# Reading a minibinder's interface with an acetyltransferase

A phenylalanine on a strand of a Staphylococcus acetyltransferase, our target, offers its ring to two helices of an 83-residue minibinder. All structures and binding outcomes here come from computation, not measurement.

Target: MEFTIRPLTEEDRQGKARVHYKSWLKTYNHIAVNDYLENLDKAQFIQKSSLHNLPTLVATVNHEIVGFITYGKTKIESDSDDWSEIYALYLLEAYQKHMIGYALTQRALELSYPDNVTLWVVEENTQAIQFYEQIGFKKTAQKQPTFFGKTYQEVRMDFIRTEHDN

Starting binder: KKSALQQLVDIFDRNSEGSVSFEEFFSQLTSYSSKFNDAEVVRGHFDWYKDEETGRVPMSKIREALRALLRFLEFGDERMGAQ

The two are predicted to dock like this:
Amino acid sequence: MEFTIRPLTEEDRQGKARVHYKSWLKTYNHIAVNDYLENLDKAQFIQKSSLHNLPTLVATVNHEIVGFITYGKTKIESDSDDWSEIYALYLLEAYQKHMIGYALTQRALELSYPDNVTLWVVEENTQAIQFYEQIGFKKTAQKQPTFFGKTYQEVRMDFIRTEHDN
Amino acid sequence: KKSALQQLVDIFDRNSEGSVSFEEFFSQLTSYSSKFNDAEVVRGHFDWYKDEETGRVPMSKIREALRALLRFLEFGDERMGAQ
């Protein structure tokens, strides 16, 4: 399957946001509380997603956006240590298992060099955990809550650079 | 200049003695910014860190609680997905 990876443009924002909604819903359909999912406002989700300003790469097939990765400097702590973070990685279900997620992630890792990279993943999302482990991320002992109608636990995973990768 | 996280930690350090109740937590947060106006979200983050015997979040956990909440408010429920 031929695909292209490129930076998000302003014209892409709606297409990316629709992919975000569809893929998010598929990912969390078996994890989140049903009442939360039934009450999710599609239009509001799409509007919020279309307004994000973090660095984003899109994957396209036949000029249609089929996936994206959002990344950038981590913003919550002191900037004494330069780390980047993967904030979101989503693919339409039909385009999973075609190496697109790997290519998006590898490109984000290249563009984040020389930063170490962190991410947080819901523990129940075992497919994502396995995917990031295959790329070279390692689970840490750090946990934090997130909210999808009730509180869920996220685990931190880190990609650590080595000295001779310079 | 102090981050939002450090500013909030400092507010709780000044205004609390060893631990924080939900009423104190929510009141201080809403005074700091209207972004903290969803009581269910704030309660969910508070309850994760509270001491079950006292019902209060100890000051040793307050930075973690604030960090998790600030991260949620920045990205909300649409972040992190499948490969």
């Amino acid at each position: 399957m031929e695909f292209t990876i490129r930076p998000l443009t302003e014209e892409d924002r709606q297409g990316k946001a629709r992919v975000h909604y569809k893929s998010w819903l598929k990912t969390y359909n078996h994890i989140a509380v049903n009442d939360y999912l039934e009450n999710l406002d599609k239009a509001q989700f799409i509007q919020k997603s279309s307004l994000h300003n973090l660095p984003t790469l899109v994957a396209t097939v036949n000029h249609e956006i089929v996936g994206f990765i959002t990344y950038g400097k981590t913003k919550i702590e002191s900037d004494s240590d330069d780390w980047s973070e993967i904030y979101a990685l989503y693919l339409l279900e039909a385009y999973q298992k075609h190496m697109i997620g790997y290519a998006l992630t590898q490109r984000a890792l290249e563009l984040s060099y020389p930063d170490n990279v962190t991410l947080w993943v819901v523990e129940e999302n075992t497919q994502a955990i396995q995917f990031y482990e295959q790329i070279g991320f390692k689970k840490t002992a750090q946990k934090q809550p997130t909210f999808f109608g009730k509180t869920y636990q996220e685990v931190r995973m880190d990609f650590i650079r080595t000295e001779h990768d310079n | 200049k102090k981050s939002a996280l450090q500013q909030l930690v400092d507010i709780f350090d000044r205004n609390s003695e060893g631990s924080v109740s939900f009423e104190e937590f929510f009141s201080q947060l809403t005074s700091y910014s209207s972004k903290f106006n969803d009581a269910e979200v704030v309660r969910g983050h508070f309850d994760w860190y509270k001491d079950e015997e006292t019902g209060r979040v100890p000051m040793s956990k307050i930075r973690e609680a604030l960090r998790a909440l600030l991260r949620f408010l920045e990205f909300g429920d649409e972040r992190m997905g499948a490969q």

That ring is target F147. Binder helices 3 and 4 meet it and nearby target P145, while the binder's tail runs past target Y87 and Y90. Every mutation is in the binder, and each design is compared with the incumbent, the best so far.

## 1. What do F75->Y and Q83->T do?

Predicted binding is essentially unchanged. On helix 4, tyrosine keeps phenylalanine's packing against target L54 and Y87 and adds target K75, so a hydroxyl seems tolerated. At the tail's tip, threonine settles on target F131, which glutamine only grazes. The start remains the incumbent.

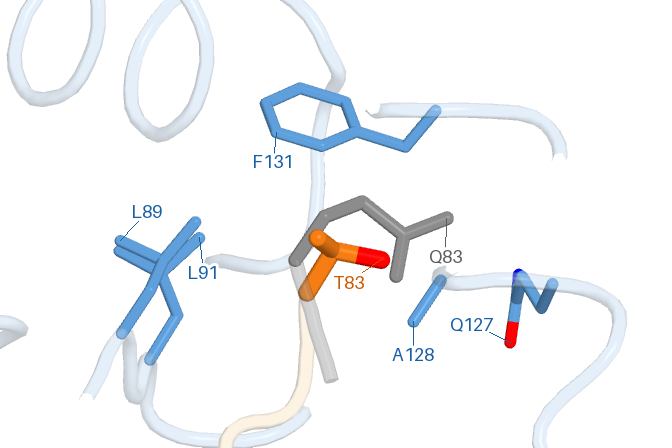
Q83->T near target L89, Q127 and F131, with the old side chain gray, the new one orange and target residues blue. The close-ups each come from a single predicted structure, whose polar contacts are dashed; the text goes by what most predictions agree on, which may be fewer bonds.

## 2. How does the tail take R79->I and A82->I?

The design scores level with the incumbent and is set aside. I79 trades a salt bridge with target E154 for packing on target Y28 and F148, and I82 rests on target Q127 and A128. New nonpolar contact may offset the lost charge pair.

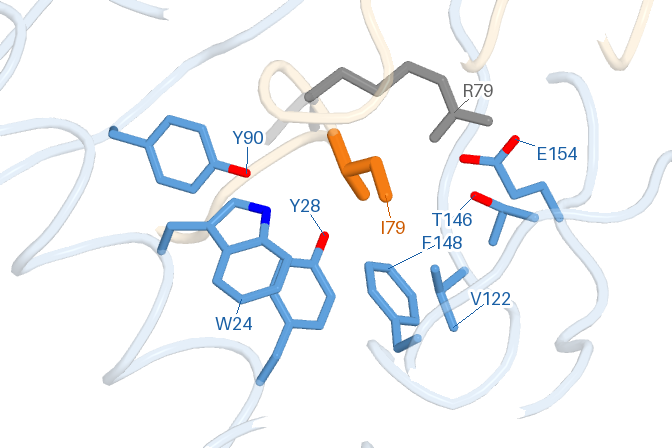
R79->I near target Y28, F148 and E154.

## 3. What follows from V41->I and E78->D?

The calculation has no real preference, so neither is kept. On helix 3, I41 loses valine's contact with target F147. On helix 4, E78 touches target H20, F45, K48, H52 and Y90, while the shorter aspartate retains only K48. Glutamate's many contacts may be worth less than they appear.

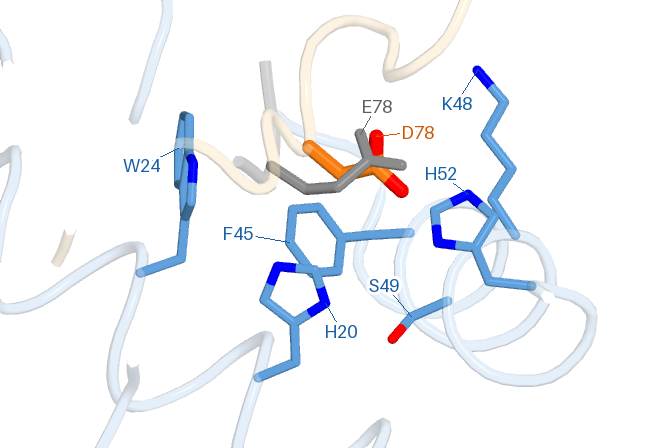
E78->D near target H20, F45, K48 and H52.

## 4. How do L70->M and F72->I fare on helix 4?

They are disfavored by the calculation and dropped. In the incumbent, L70 brushes target I76 and F72 lies against target F147. The mutant cannot be placed reliably, so the loss of ring-to-ring packing is only a possible cause.

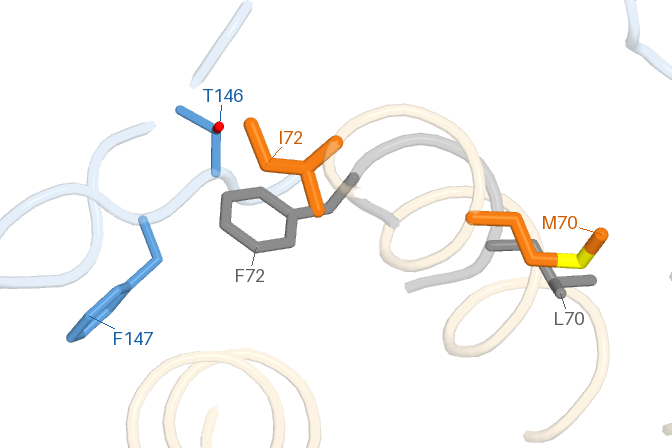
F72->I and L70->M near target T146 and F147.

## 5. What if S3->T accompanies E78->D?

Again predicted binding holds steady, and the incumbent stays. T3, near the binder's N-terminus, skims target I76 and S78, where serine has no lasting contact. This time D78 meets target H20 and H52, suggesting that the short acid has no single preferred position.

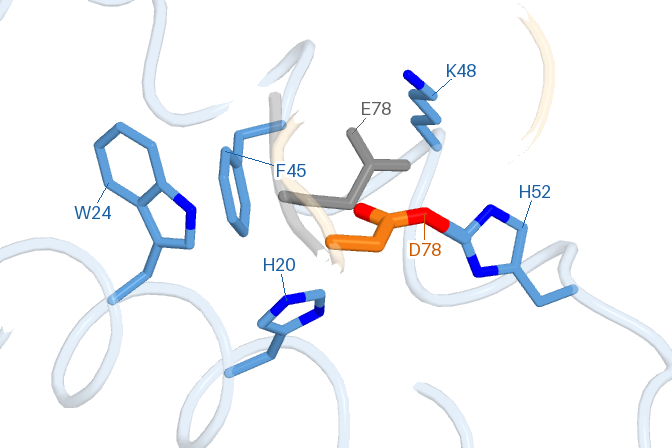
E78->D near target H20, K48 and H52.

## 6. What comes of R71->I and A82->L?

The pair is expected to hurt and is discarded. R71, on helix 4, forms salt bridges with target E85 and E154, which isoleucine cannot do, while A82 touches the target only lightly. With no trustworthy model of the mutant complex, the blame cannot be divided.

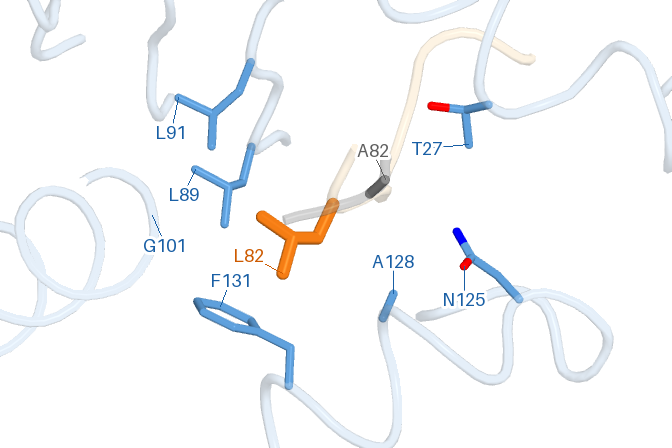
A82->L near target L89, N125 and A128.

## 7. Do R67->F and E74->K matter on helix 4?

They make little predicted difference and are left behind. F67 keeps arginine's packing on target I76 but gives up the salt bridge to target E77, which thus seems dispensable. K74 loses glutamate's faint contacts with target K75 and I76.

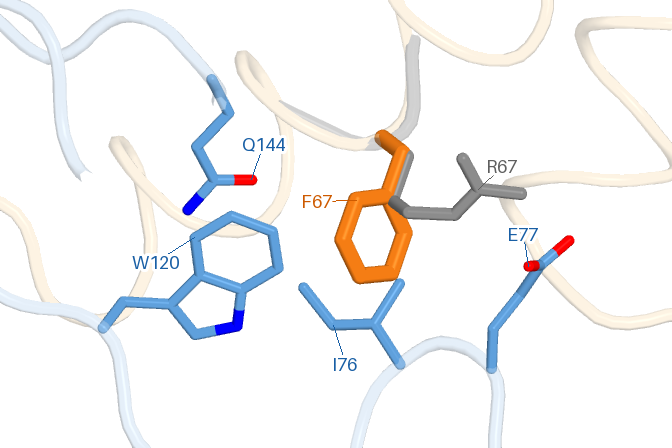
R67->F near target I76 and E77.

## 8. What about E74->D and A82->G?

This design ties with the incumbent, which stays. Both positions only graze the target before and after, with D74 now near target K48 and H52, and G82 still near target L89 and Y90. Neither original side chain appears to contribute much.

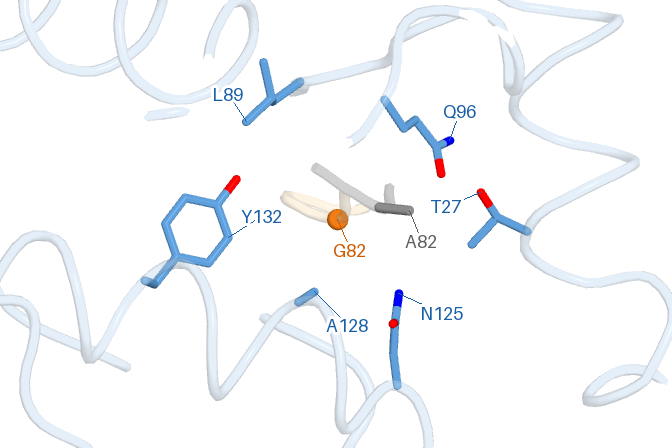
A82->G near target L89, A128 and Y132.

## 9. Where do H45->Q and G76->Y lead?

The design is predicted to bind worse and is dropped. H45, on helix 3, packs against target P145, and G76, on helix 4, lies close to target K48. Removing one ring or crowding in another could be responsible, but the mutant's placement is too uncertain to tell.

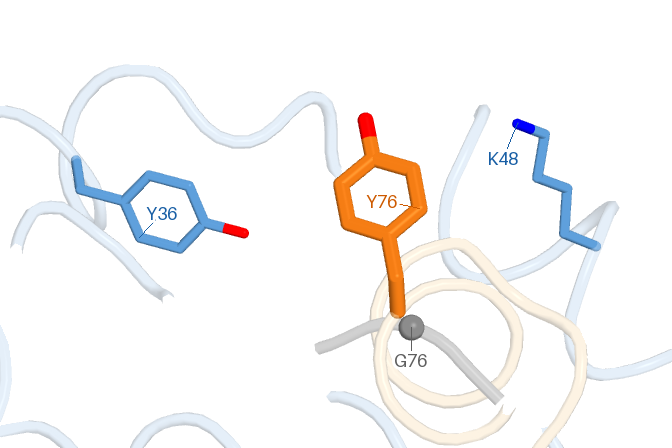
G76->Y near target Y36 and K48.

## 10. What do D77->A and R79->Q change?

Predicted binding hardly moves, so neither is adopted. On helix 4, A77 keeps the backbone hydrogen bond to target W24 and adds packing on target W24 and F148. Q79, like isoleucine earlier, exchanges target E154 for Y28 and Y90.

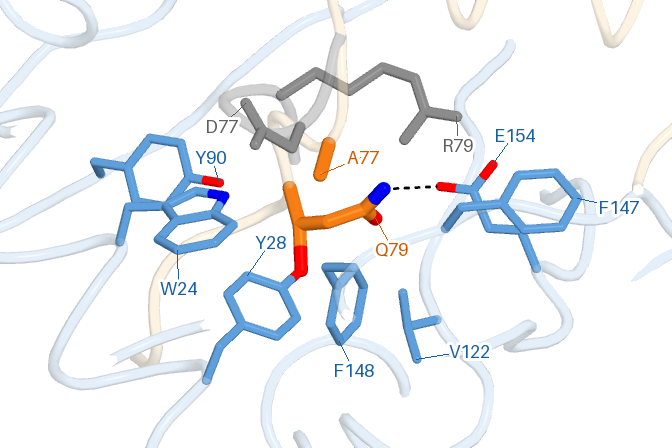
R79->Q and D77->A near target W24, Y28, F148 and E154.

## 11. How are V41->W and G81->R received?

They score below the incumbent and are discarded. V41 sits against target F147, and the backbone of tail residue G81 hydrogen-bonds to target Y90. Either much larger replacement might crowd the interface, though no dependable pose emerges to show it.

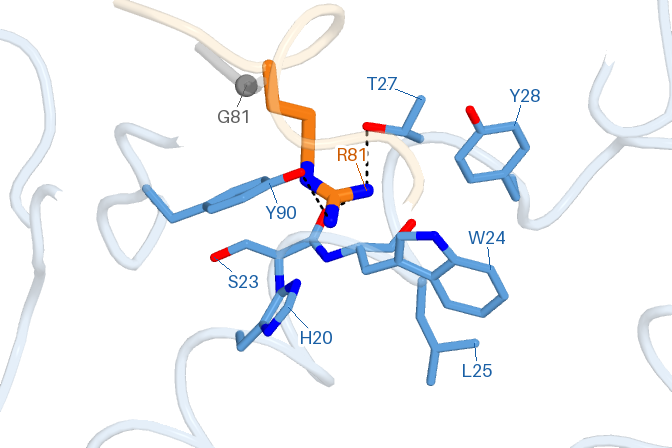
G81->R near target W24, T27, Y28 and Y90.

## 12. What happens with E40->A and W48->Y on helix 3?

Predicted binding is greatly improved, and this becomes the incumbent. Position 40 brushes target F147 either way. Y48 keeps tryptophan's packing on target P145 and Q153, swaps target T151 for Q144, and gains a hydrogen bond to Q153. A smaller ring with a hydroxyl plausibly suits this polar edge, although the two mutations are not tested apart.

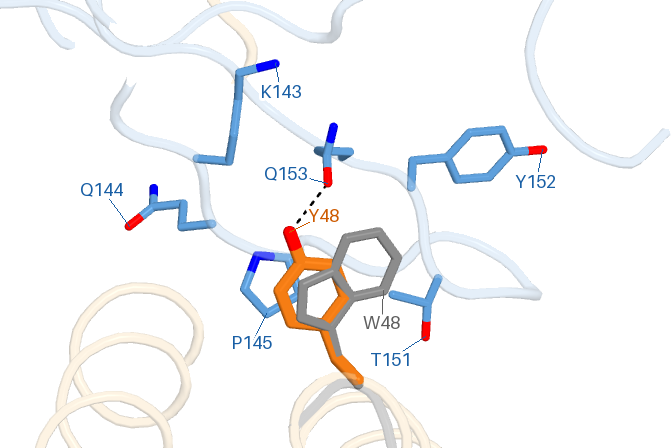
W48->Y near target Q144, P145, T151 and Q153.

## 13. How does helix 3 respond to V41->A and G44->A?

Predicted binding is reduced, so design 12 stays. A41 loses contact with target F147. A44 now packs on that ring, but glycine's backbone hydrogen bond to target T151 is gone, perhaps because the added methyl prevents a close approach.

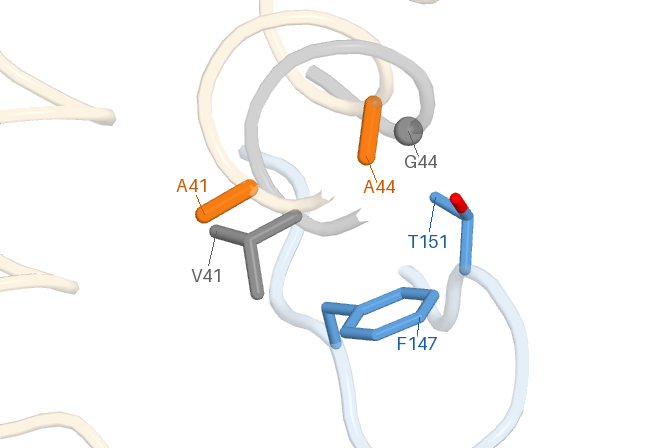
G44->A and V41->A near target F147 and T151.

## 14. What is the effect of R71->K and R79->E?

The calculation strongly disfavors them, and both are dropped. K71 preserves the salt bridge to target E85, whereas E79 loses the bridge to target E154 and the packing on target Y87. Since neutral residues at 79 are tolerated in earlier designs, repulsion between acids is a reasonable suspect, though lysine may contribute.

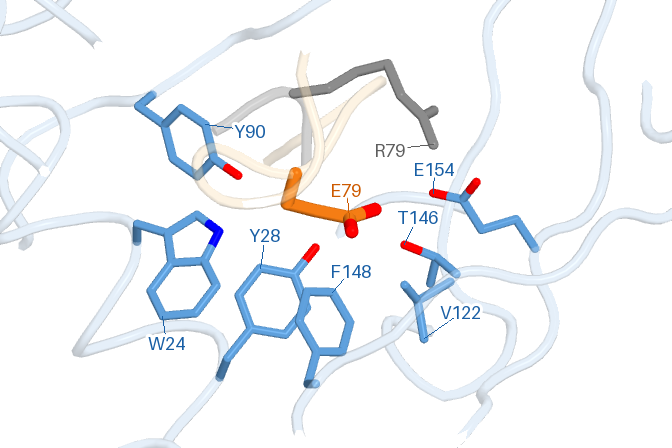
R79->E near target Y28, Y90 and E154.

## 15. What do M80->I and A82->S do to the tail?

The design is predicted to bind better and takes over as incumbent. Methionine's packing on target W24, Y28 and F148 gives way to light contacts around target Y87 and A88. S82 loses alanine's backbone hydrogen bonds to target N125 and Y132. These sparser contacts do not explain the gain.

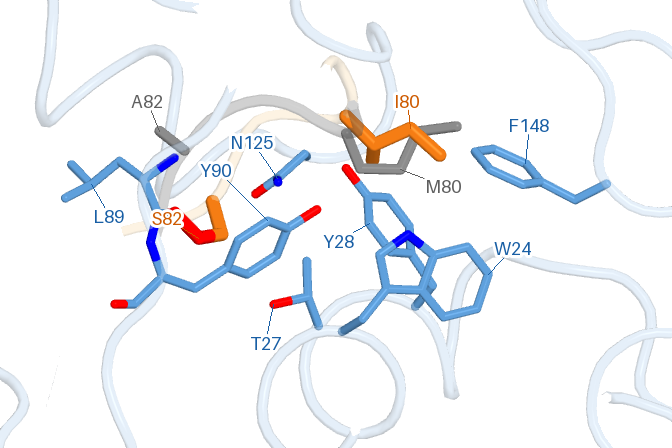
M80->I and A82->S near target W24, Y28, L89 and Y90.

## 16. What if V41->A accompanies E78->L?

This design scores far above the incumbent and replaces it. A41 still meets target F147. E78 by now touches only target H52, while leucine also packs on target Y87 and A88 and makes a backbone hydrogen bond to target Y90. That partly nonpolar patch probably suits leucine better than an acid. V41->A also appears in the disfavored design 13, which points toward L78 without isolating it.

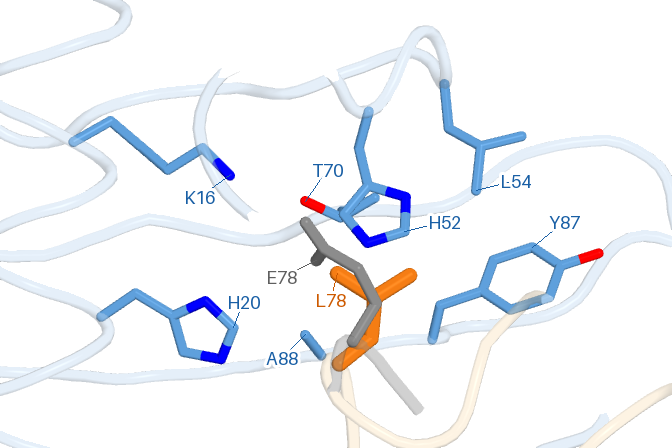
E78->L near target H52, Y87 and A88.

## 17. How do F72->Y and G81->T compare?

They are expected to hurt, leaving design 16 in place. Y72 still packs on target F147. T81 adds packing on target A88, L89 and Y90 but loses glycine's backbone pairing with L89, and binder R79 loses its pairing with target Y87. The branched side chain may disturb the tail's alignment.

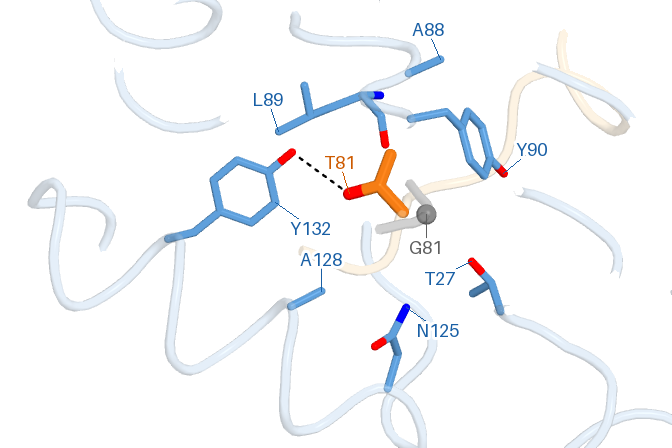
G81->T near target A88, L89, Y90 and Y132.

## 18. What results from R79->G and G81->T?

Predicted binding falls sharply, and neither is kept. G79 retains backbone pairing with target Y87 but loses arginine's packing on target Y28, V122 and F148 and its hydrogen bond to target T146. T81 keeps the pairing with target L89 this time, but loses target N125 and turns toward T27. Both threonine designs fall short, and emptying position 79 probably deepens the loss.

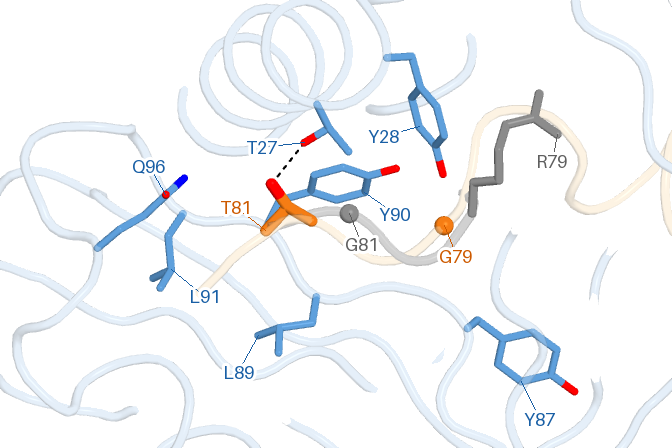
R79->G and G81->T near target T27, Y28, Y87 and L89.

## What the target asks of a binder

Design 16 is the best overall, predicted to bind far better than the start. It carries E40->A, V41->A, W48->Y, E78->L, M80->I and A82->S.

Final binder: KKSALQQLVDIFDRNSEGSVSFEEFFSQLTSYSSKFNDAAAVRGHFDYYKDEETGRVPMSKIREALRALLRFLEFGDLRIGSQ

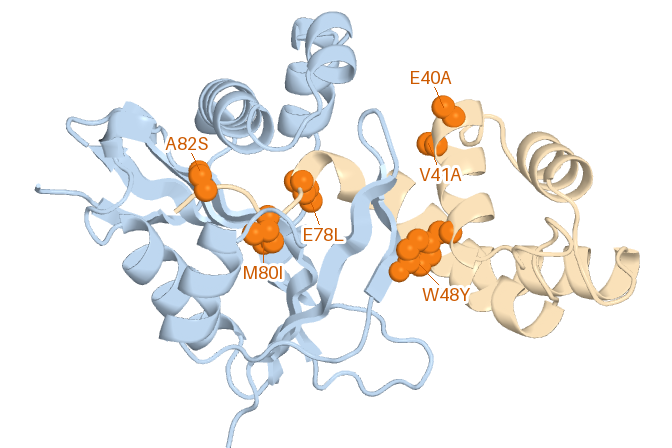
The final complex, with the target pale blue, the binder pale orange and side chains that differ from the start as orange spheres.

On the helices, the predictions favor small residues at binder 40 and 41, with F72, around target F147, and glycine at 44. Binder H45, Y48 and Y49 cover target P145, with Y48 hydrogen-bonding to target Q153. A positive charge at binder 71 meets target E85, and an aromatic ring at 75 covers target L54 and Y87.

Toward the tail, they favor leucine at binder 78 and a substantial, nonacidic side chain at 79. In the final model, binder I80 nestles among target I86, A88, L119, V121 and Y132, while binder G81 and S82 pair their backbones with target L89.

The predictions argue against an acid or glycine at 79, bulk at 76, tryptophan at 41, and replacing G81 or F72. Each of these comes from paired mutations, so the warnings are provisional.